Interviewer: A tyrosine stands among aspartates and glutamates at this site on UbiT, a ubiquinone biosynthesis accessory factor from Gammaproteobacteria. The binder is an antibody Fv, numbered sequentially along each chain.

The target is: MQSPFRLRHRAIESLPNLMKLNLKMMPFFMQKAVGERLLNQFFSDAIQDDELYFLEDKVMAILVKDLDYLLNITVQNGRISLLPLTAKADVTLSANHDDLVYMMTRFEDPDTLFFKRKLKIEGETALGLEAKNWLDSMELDILPNWCKTPLMQYAHELKRIEASLPESTAVLTP

The starting design is: VH: EVQLQQSGAELVKPGASVKLSCTASGFSLTTVSLHWVKQRPEKGLEWIGRIYVFKGDTKYDPKFQDKATITADTSSNTAYLQLSSLTSEDTAVYYCAGLDSGRRIYWGQGTTLTVSS VL: DIQMTQSPASLSASVGETVTITCRASGNRIKKLAWYQQKQGKSPQLLVYNAKKLADGVPSRFSGSGSGTQYSLKINSLQPEDFGSYYCQHYARRQWTFGGGTKLEIK

Predicted structure:
């Protein structure tokens, strides 16, 4: 008989594959509409303070490796805009989704993730440094209240699963 | 060591122009927004304007739009403030200051400008 | 455009007293707010950044607080070296705004 803990553990482990499938089925115009609303909401304080000015006339690609998902972002008229996959990126930030969650919830700081090579920036050196510095200065309290609690709960569950894994499991491939 | 080093004091006549300099050491000016600030004797701090050195893009307080020109030279890691048509109202200490994307603020030591006949 | 209204413009106090200087912003939720001390003939020295964080080397008798549109610098147990001018600042990358300043004098 499986314990409720093991069933919850397996459900959370399946979530990235379900997210990946749903993202692949969504057309770009929906990704743009939803994504721009969420990103501009999440970073509204940073937009108000012009903290993302370094992205004006530049394209940053965000590659979520385990979701096989690429976001091309820029700043237009002081707001975050999503661009189609045909846009040429000036810099690419890549990570797995769980590491991005850890960074946004402050469970991990960006310098640690860069040092462990869990977060990578490739492309224009000056733009990459500005993006890294901005990520390092980011604070949890800029997030809307409605997403803080669910995001914190998800980060806690991911950490519980990570702590229960043996080190050798991390290197096994299918 | 990170610092901003400003040029020396200037004594100039009314109607002339002057160009003040601000040189960064220990970091690249392309990583900051570079701001200029005026302080008249026994007065408060007034923001003049700034430059995004990596783009050359500038913004000025409307009060200084026709007075000040901010430029930079990335090869010498130096920013400049040019003030034109000098009057006694331009007698002040001028500071350069940098703000990086990590929200760190770096101040220069200030340059005293005296406009006198 | 963020405007900063600083009060009082001048303040007299004795050594050992606790004083509070306030800065009112025209915009809401100003997180990039700094406080400076300036001694006569010297450049401004950073005391507080991000509204509440002390700069390196600043004595713990200084503290920043506030939220929304109201921000304060508190100086506990004034020392002789604390007299001088104080300024608040909003420091966005696009532009900066300074408060009018507060001159803190010995009573």
């Amino acid at each position: 008989m499986q314990s409720p803990f093991r069933l919850r553990h397996r459900a959370i482990e399946s979530l990235p594959n379900l997210m990946k499938l749903n993202l692949k089925m969504m057309p770009f115009f929906m990704q743009k509409a939803v994504g721009e609303r969420l990103l501009n909401q999440f970073f509204s304080d940073a937009i108000q303070d012009d903290e993302l000015y370094f992205l004006e006339d530049k394209v940053m690609a965000i590659l979520v490796k385990d979701l096989d998902y690429l976001l091309n972002i820029t700043v237009q008229n002081g707001r975050i805009s999503l661009l189609p996959l045909t846009a040429k990126a000036d810099v690419t930030l890549s990570a797995n989704h769980d590491d991005l969650v850890y960074m946004m919830t402050r469970f991990e700081d960006p310098d640690t993730l860069f040092f462990k090579r869990k977060l990578k920036i490739e492309g224009e050196t000056a733009l990459g440094l500005e993006a890294k510095n901005w990520l390092d200065s980011m604070e949890l309290d800029i997030l809307p209240n409605w997403c803080k609690t669910p995001l914190m709960q998800y980060a806690h569950e991911l950490k519980r699963i990570e702590a229960s894994l043996p080190e050798s499991t991390a290197v096994l491939t299918p | 060591e990170v610092q901003l080093q400003q040029s020396g004091a200037e004594l100039v006549k009314p109607g002339a122009s002057v160009k003040l300099s601000c040189t960064a050491s220990g970091f690249s000016l392309t990583t900051v927004s570079l701001h200029w600030v005026k302080q008249r004797p026994e007065k408060g701090l007034e923001w003049i304007g700034r430059i995004y050195v990596f783009k050359g893009d500038t913004k000025y307080d409307p009060k200084f739009q026709d007075k000040a020109t901010i430029t930079a030279d990335t090869s010498s890691n130096t920013a400049y403030l040019q003030l034109s048509s000098l009057t006694s109202e331009d007698t002040a200490v001028y500071y350069c200051a940098g703000l990086d994307s990590g929200r760190r603020i770096y101040w220069g030591q200030g340059t005293t400008l005296t406009v006198s006949s | 455009d963020i405007q900063m209204t600083q009060s009082p413009a001048s303040l007299s106090a004795s050594v050992g007293e606790t004083v509070t200087i306030t800065c009112r912003a025209s915009g809401n939720r100003i997180k990039k707010l700094a406080w400076y001390q300036q001694k006569q003939g010297k450049s401004p020295q950073l005391l507080v950044y991000n509204a509440k964080k002390l700069a390196d080397g600043v004595p713990s008798r200084f503290s920043g607080s506030g939220s929304g549109t109201q921000y304060s610098l508190k100086i506990n147990s004034l020392q002789p070296e604390d007299f001088g001018s104080y300024y608040c600042q909003h420091y966005a990358r696009r532009q900066w705004t300074f408060g009018g300043g507060t001159k803190l004098e010995i009573k």

Designer: All structures and binding effects here are computed estimates that only experiments could confirm.

Interviewer: In CDR-L3, light-chain Arg93 packs against and hydrogen-bonds to target Tyr53, and forms a salt bridge with Glu130. Would p.Arg93Tyr make the binder better?

Designer: Probably not; predicted binding looks unchanged. The tyrosine lies against target Asp50, Glu51 and Tyr53, with a backbone hydrogen bond to Asp49. These contacts may offset the lost salt bridge.

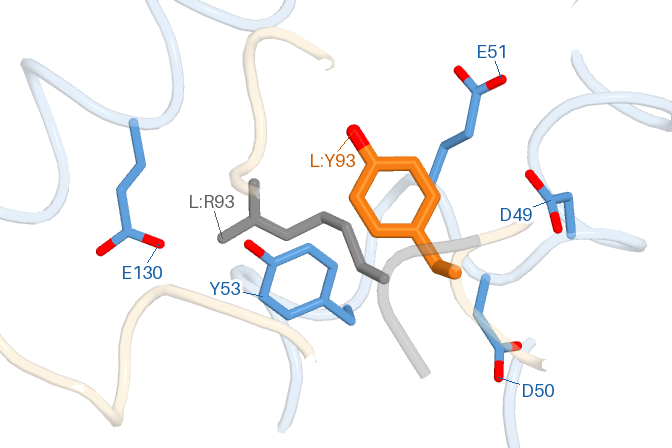
Light-chain p.Arg93Tyr, old side chain gray and new orange, with target Asp49, Asp50, Glu51, Tyr53 and Glu130 in blue. In every panel, a dashed line is a polar contact in that particular model; the description keeps to bonds found in a majority of the models.

Interviewer: Light-chain Lys53, in CDR-L2, pairs with target Glu139. What does p.Lys53Ala do to the strength of the complex?

Designer: It is predicted to weaken it, and the candidate has no reliable docking position. Alanine has neither the reach nor the charge for that salt bridge, which probably explains the loss.

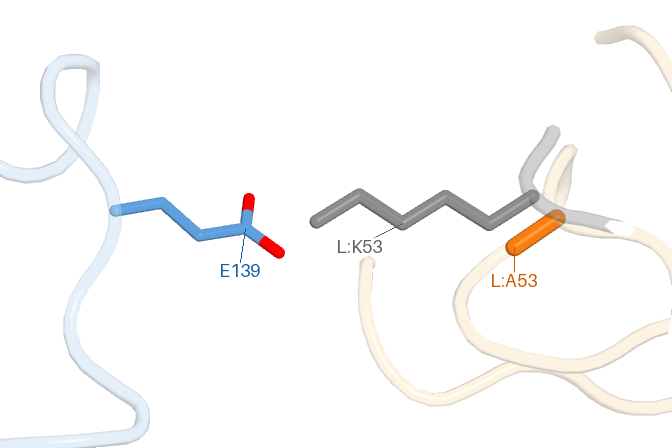
Light-chain p.Lys53Ala with target Glu139.

Interviewer: Light-chain Ala92, in CDR-L3, rests against target Asp49. Can p.Ala92Ser be regarded as beneficial?

Designer: No, it looks inconsequential in the prediction. Serine keeps the same contact, and its hydroxyl apparently finds no useful partner.

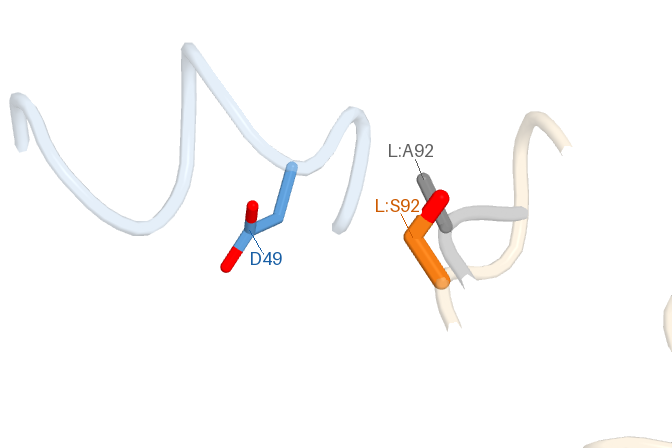
Light-chain p.Ala92Ser with target Asp49.

Interviewer: Heavy-chain Gly102, in CDR-H3, only grazes target Asn133 and Ser137. Does the p.Gly102Tyr candidate bind more tightly than the best design so far?

Designer: No, predicted binding is weaker, and its placement is uncertain. The ring may crowd the target helix, or the loop may need glycine's flexibility.

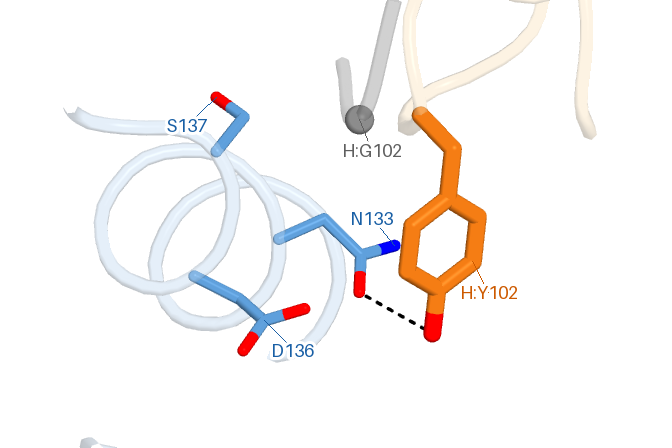
Heavy-chain p.Gly102Tyr with target Asn133, Asp136 and Ser137.

Interviewer: Light-chain Arg94, in CDR-L3, packs against target Asp50 and makes salt bridges to it and Glu56. Does p.Arg94Trp strengthen or weaken the complex?

Designer: It weakens it greatly in the prediction, leaving no trustworthy arrangement of the partners. A bulky, neutral ring is probably a poor replacement for a positive charge between carboxylates.

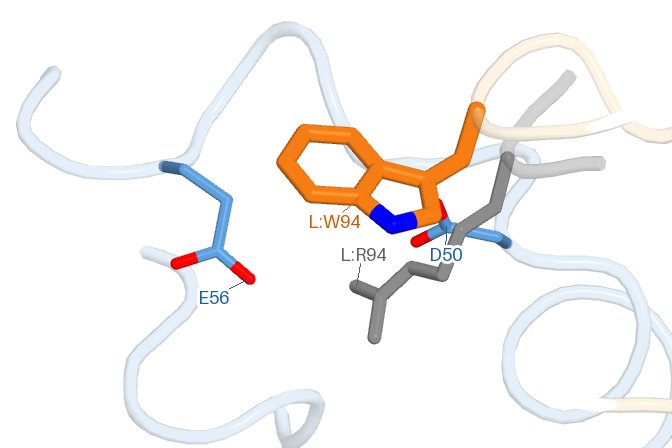
Light-chain p.Arg94Trp with target Asp50 and Glu56.

Interviewer: Heavy-chain Phe54, in CDR-H2, packs against target Tyr53. Would p.Phe54Lys make the binder better?

Designer: Probably, yes, by a large predicted margin, so this becomes the best design so far. The lysine only brushes target Phe54, Glu56 and Lys58. Heavy-chain Ser101 now packs against target Glu130, while light-chain Arg93 leaves target Tyr53 for Asp50. The lysine's own contacts hardly explain the gain, but its charge may suit the acidic surface and favor a shifted fit.

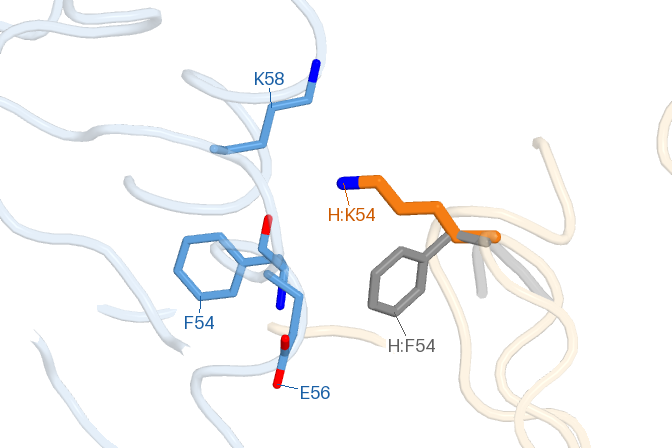
Heavy-chain p.Phe54Lys with target Phe54, Glu56 and Lys58, the old binder laid onto the new pose.

Interviewer: In that design, heavy-chain Arg103 of CDR-H3 forms a salt bridge with target Glu51, packs against Ser137 and hydrogen-bonds to its backbone. What does p.Arg103Asn do to the complex?

Designer: Nothing notable to its predicted strength. Asparagine scarcely reaches either residue, and light-chain Arg29 loses a salt bridge to target Asp45. Arginine's polar contacts here may be worth little once the cost of shedding water is paid.

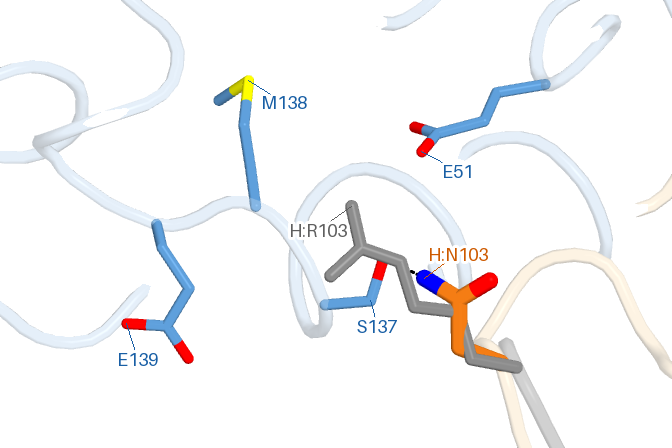
Heavy-chain p.Arg103Asn with target Glu51, Ser137, Met138 and Glu139.

Interviewer: Light-chain Lys31, in CDR-L1, now just skims target Asp141. Can p.Lys31Arg be regarded as beneficial?

Designer: No, the computed effect is negligible. Arginine packs against that aspartate, but it keeps the same charge and seems to add little.

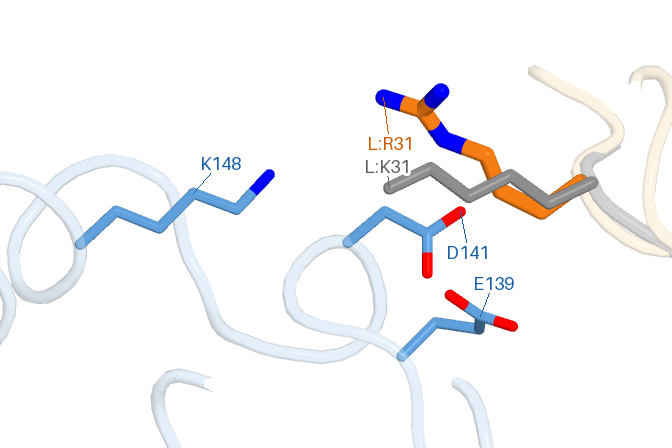
Light-chain p.Lys31Arg with target Glu139, Asp141 and Lys148.

Interviewer: Light-chain Arg93 now lies against target Asp50 and shares a backbone hydrogen bond with Asp49. Does the p.Arg93Thr candidate bind more tightly?

Designer: Yes, it is predicted to, and it becomes the best design so far. Threonine keeps both contacts, and light-chain Arg94 gains packing against target Asp49. Heavy-chain Arg103 trades its polar bonds for packing on target Glu51, and the bridge from light-chain Arg29 to target Asp45 goes. With no salt bridge left for position 93 in this fit, a compact side chain may let the loop settle better.

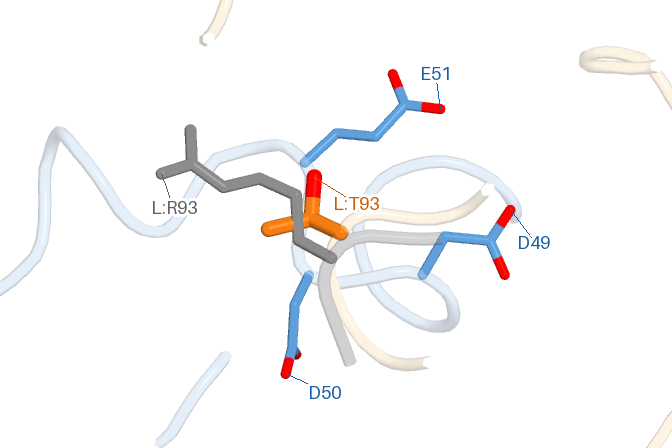
Light-chain p.Arg93Thr with target Asp49, Asp50 and Glu51.

Interviewer: Heavy-chain Ser101, in CDR-H3, packs against target Phe54 and Glu130 and hydrogen-bonds to the glutamate's backbone. Does p.Ser101Thr strengthen or weaken the complex?

Designer: Neither, according to the prediction. Threonine preserves those contacts and adds a backbone hydrogen bond to target Ser137. Heavy-chain Arg50 and Arg103 also gain salt bridges, to target Asp50 and Glu51 respectively. The contacts don't explain why this brings no benefit.

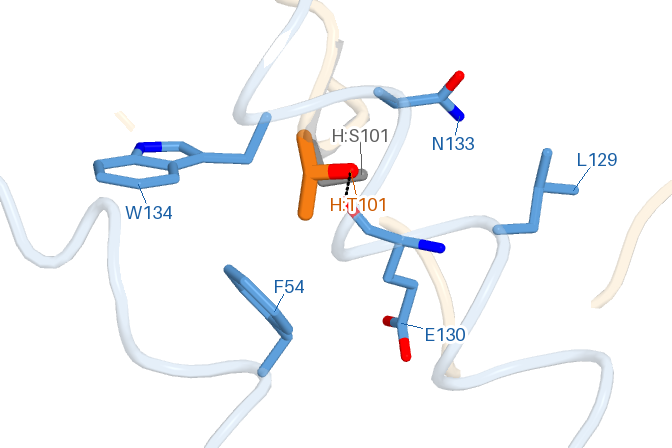
Heavy-chain p.Ser101Thr with target Phe54, Leu129, Glu130, Asn133 and Trp134.

Interviewer: Heavy-chain Arg104, in the same loop, makes only glancing contact with target Asn133. Would p.Arg104Phe make the binder better?

Designer: Probably not; it looks far worse, with no dependable modelled complex. So faint a contact cannot account for that. The arginine may support the loop's shape or attract the acidic target from a distance.

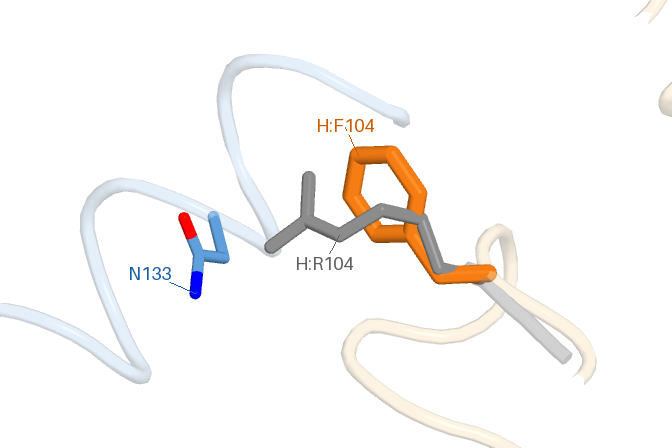
Heavy-chain p.Arg104Phe with target Asn133, the variant laid onto the earlier design's pose.

Interviewer: Light-chain Thr93 touches target Asp50 and bonds backbone to backbone with Asp49. What does p.Thr93Ser do to the strength of the complex?

Designer: Nothing notable is predicted, so threonine stays. Serine retains both contacts and also meets target Tyr53. That suggests small size matters more here than threonine's methyl group.

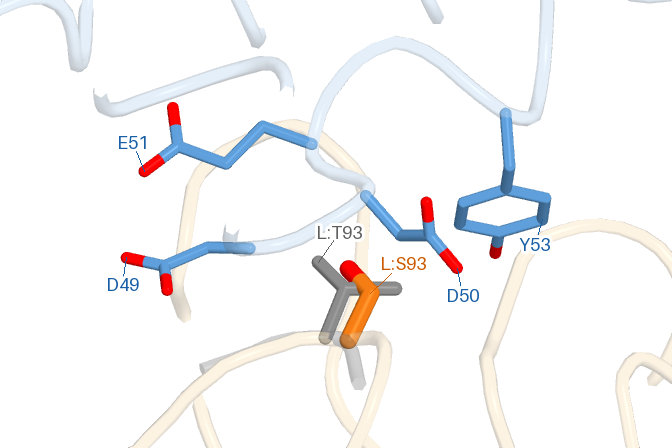
Light-chain p.Thr93Ser with target Asp49, Asp50, Glu51 and Tyr53.

Interviewer: Heavy-chain Arg103 currently packs against target Glu51 and Ser137. Can p.Arg103Phe be regarded as beneficial?

Designer: Yes, the prediction favors it, making this the best design so far. The ring packs against the same residues. Heavy-chain Arg50 gains a salt bridge to target Asp50 and light-chain Lys31 meets target Asp45, though light-chain Thr93 loses its backbone bond. Since asparagine was tolerated earlier, charge seems dispensable here, and a rigid ring may fill the space better than either polar side chain.

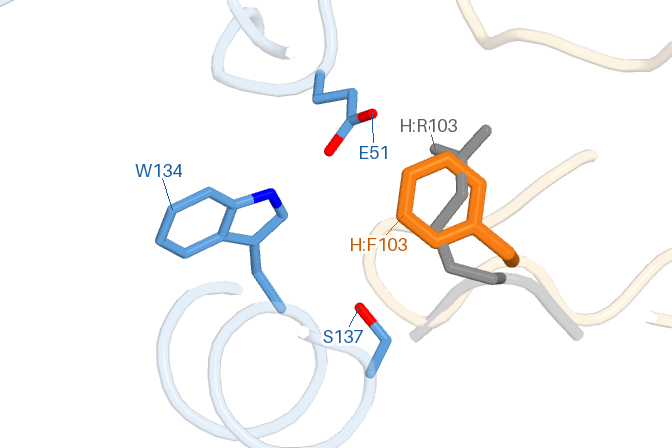
Heavy-chain p.Arg103Phe with target Glu51, Trp134 and Ser137.

Interviewer: With light-chain Lys31 now against target Asp45, does a p.Lys31Arg candidate bind more tightly?

Designer: No, predicted binding is essentially unchanged. Arginine packs against target Asp45 and Ile142 and pairs with Glu51. Light-chain Arg29 regains its bridge to target Asp45, but heavy-chain Arg50 loses its bridge to target Asp50, so gains and losses may cancel.

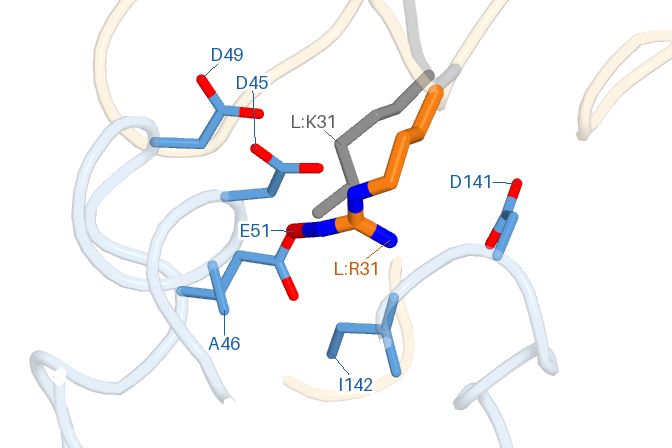
Light-chain p.Lys31Arg with target Asp45, Ala46, Asp49, Glu51, Asp141 and Ile142.

Interviewer: Heavy-chain Tyr52, in CDR-H2, hydrogen-bonds to target Asp50 and packs against it and Tyr53. Does p.Tyr52Arg strengthen or weaken the complex?

Designer: It is predicted to weaken it severely. Arginine forms a salt bridge with target Asp50 and still touches Tyr53. However, hydrogen bonds disappear between heavy-chain Thr31 and target Tyr53, and between heavy-chain Lys54 and the backbone of target Phe54. The ring probably holds this region in a way a flexible charged side chain cannot.

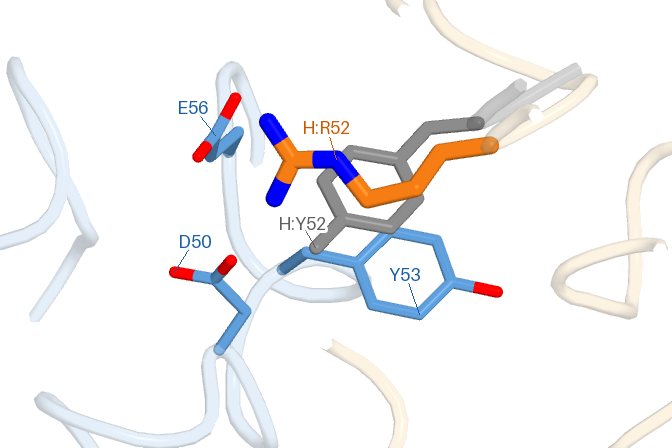
Heavy-chain p.Tyr52Arg with target Asp50, Tyr53 and Glu56.

Interviewer: Heavy-chain Thr31, in CDR-H1, packs against target Glu130, and its backbone hydrogen-bonds to Tyr53. Would p.Thr31Val make the binder better?

Designer: Probably not; predicted binding stays about level. The similarly shaped valine keeps the packing. The Tyr53 bond goes, as do heavy-chain Lys54's backbone contact and light-chain Lys53's bridge to target Glu139. Why those losses cost so little is unclear, and it cautions against explaining any outcome by a single bond.

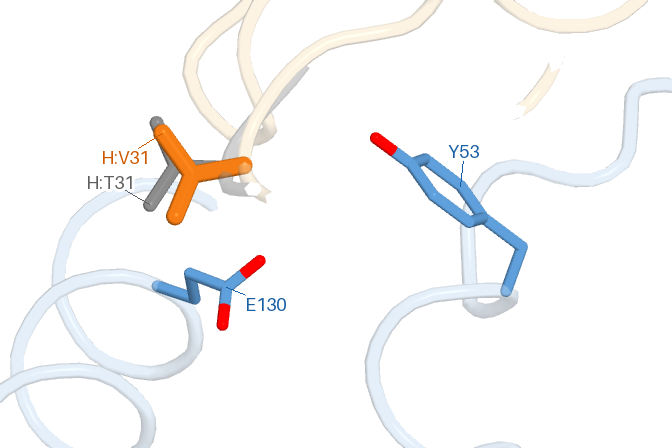
Heavy-chain p.Thr31Val with target Tyr53 and Glu130.

Interviewer: Which design comes out best overall?

Designer: The one carrying heavy-chain p.Phe54Lys and p.Arg103Phe with light-chain p.Arg93Thr. It is predicted to bind far better than the start, with a confidently modelled interface.

Its sequence is: VH: EVQLQQSGAELVKPGASVKLSCTASGFSLTTVSLHWVKQRPEKGLEWIGRIYVKKGDTKYDPKFQDKATITADTSSNTAYLQLSSLTSEDTAVYYCAGLDSGFRIYWGQGTTLTVSS VL: DIQMTQSPASLSASVGETVTITCRASGNRIKKLAWYQQKQGKSPQLLVYNAKKLADGVPSRFSGSGSGTQYSLKINSLQPEDFGSYYCQHYATRQWTFGGGTKLEIK

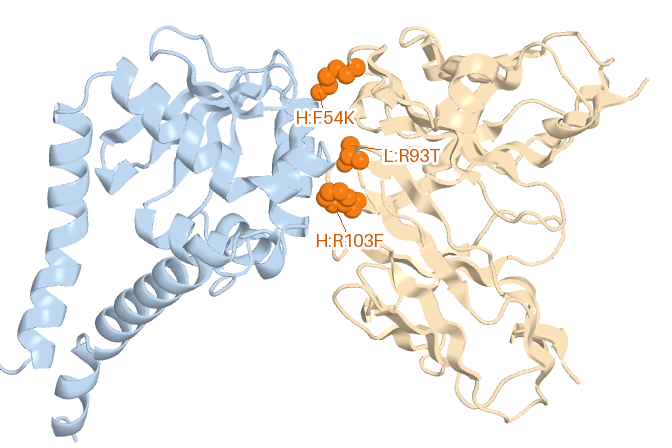
The whole final complex, target pale blue and binder pale orange, with side chains that differ from the start as orange spheres.

Interviewer: What does this target want from a binder?

Designer: The predictions favor positive charges facing its acidic residues. In the final model, light-chain Arg94 and heavy-chain Arg50 pair with target Asp50, and light-chain Lys53 with target Glu139. Heavy-chain Lys54 reaches target Glu130, and heavy-chain Lys55 meets target Glu56 and Asp57.

They also favor aromatic rings at particular places: heavy-chain Tyr52 against target Asp50 and Tyr53, and heavy-chain Phe103 against target Glu51 and Ser137. Small side chains suit light-chain positions 92 and 93, and serine or threonine suits heavy-chain position 101.

They argue against putting rings in place of heavy-chain Gly102, heavy-chain Arg104 or light-chain Arg94, and against trimming light-chain Lys53 to alanine. Nor do they reward charge everywhere: even on this acidic surface, trading heavy-chain Tyr52 for a salt-bridging arginine carries a large predicted cost.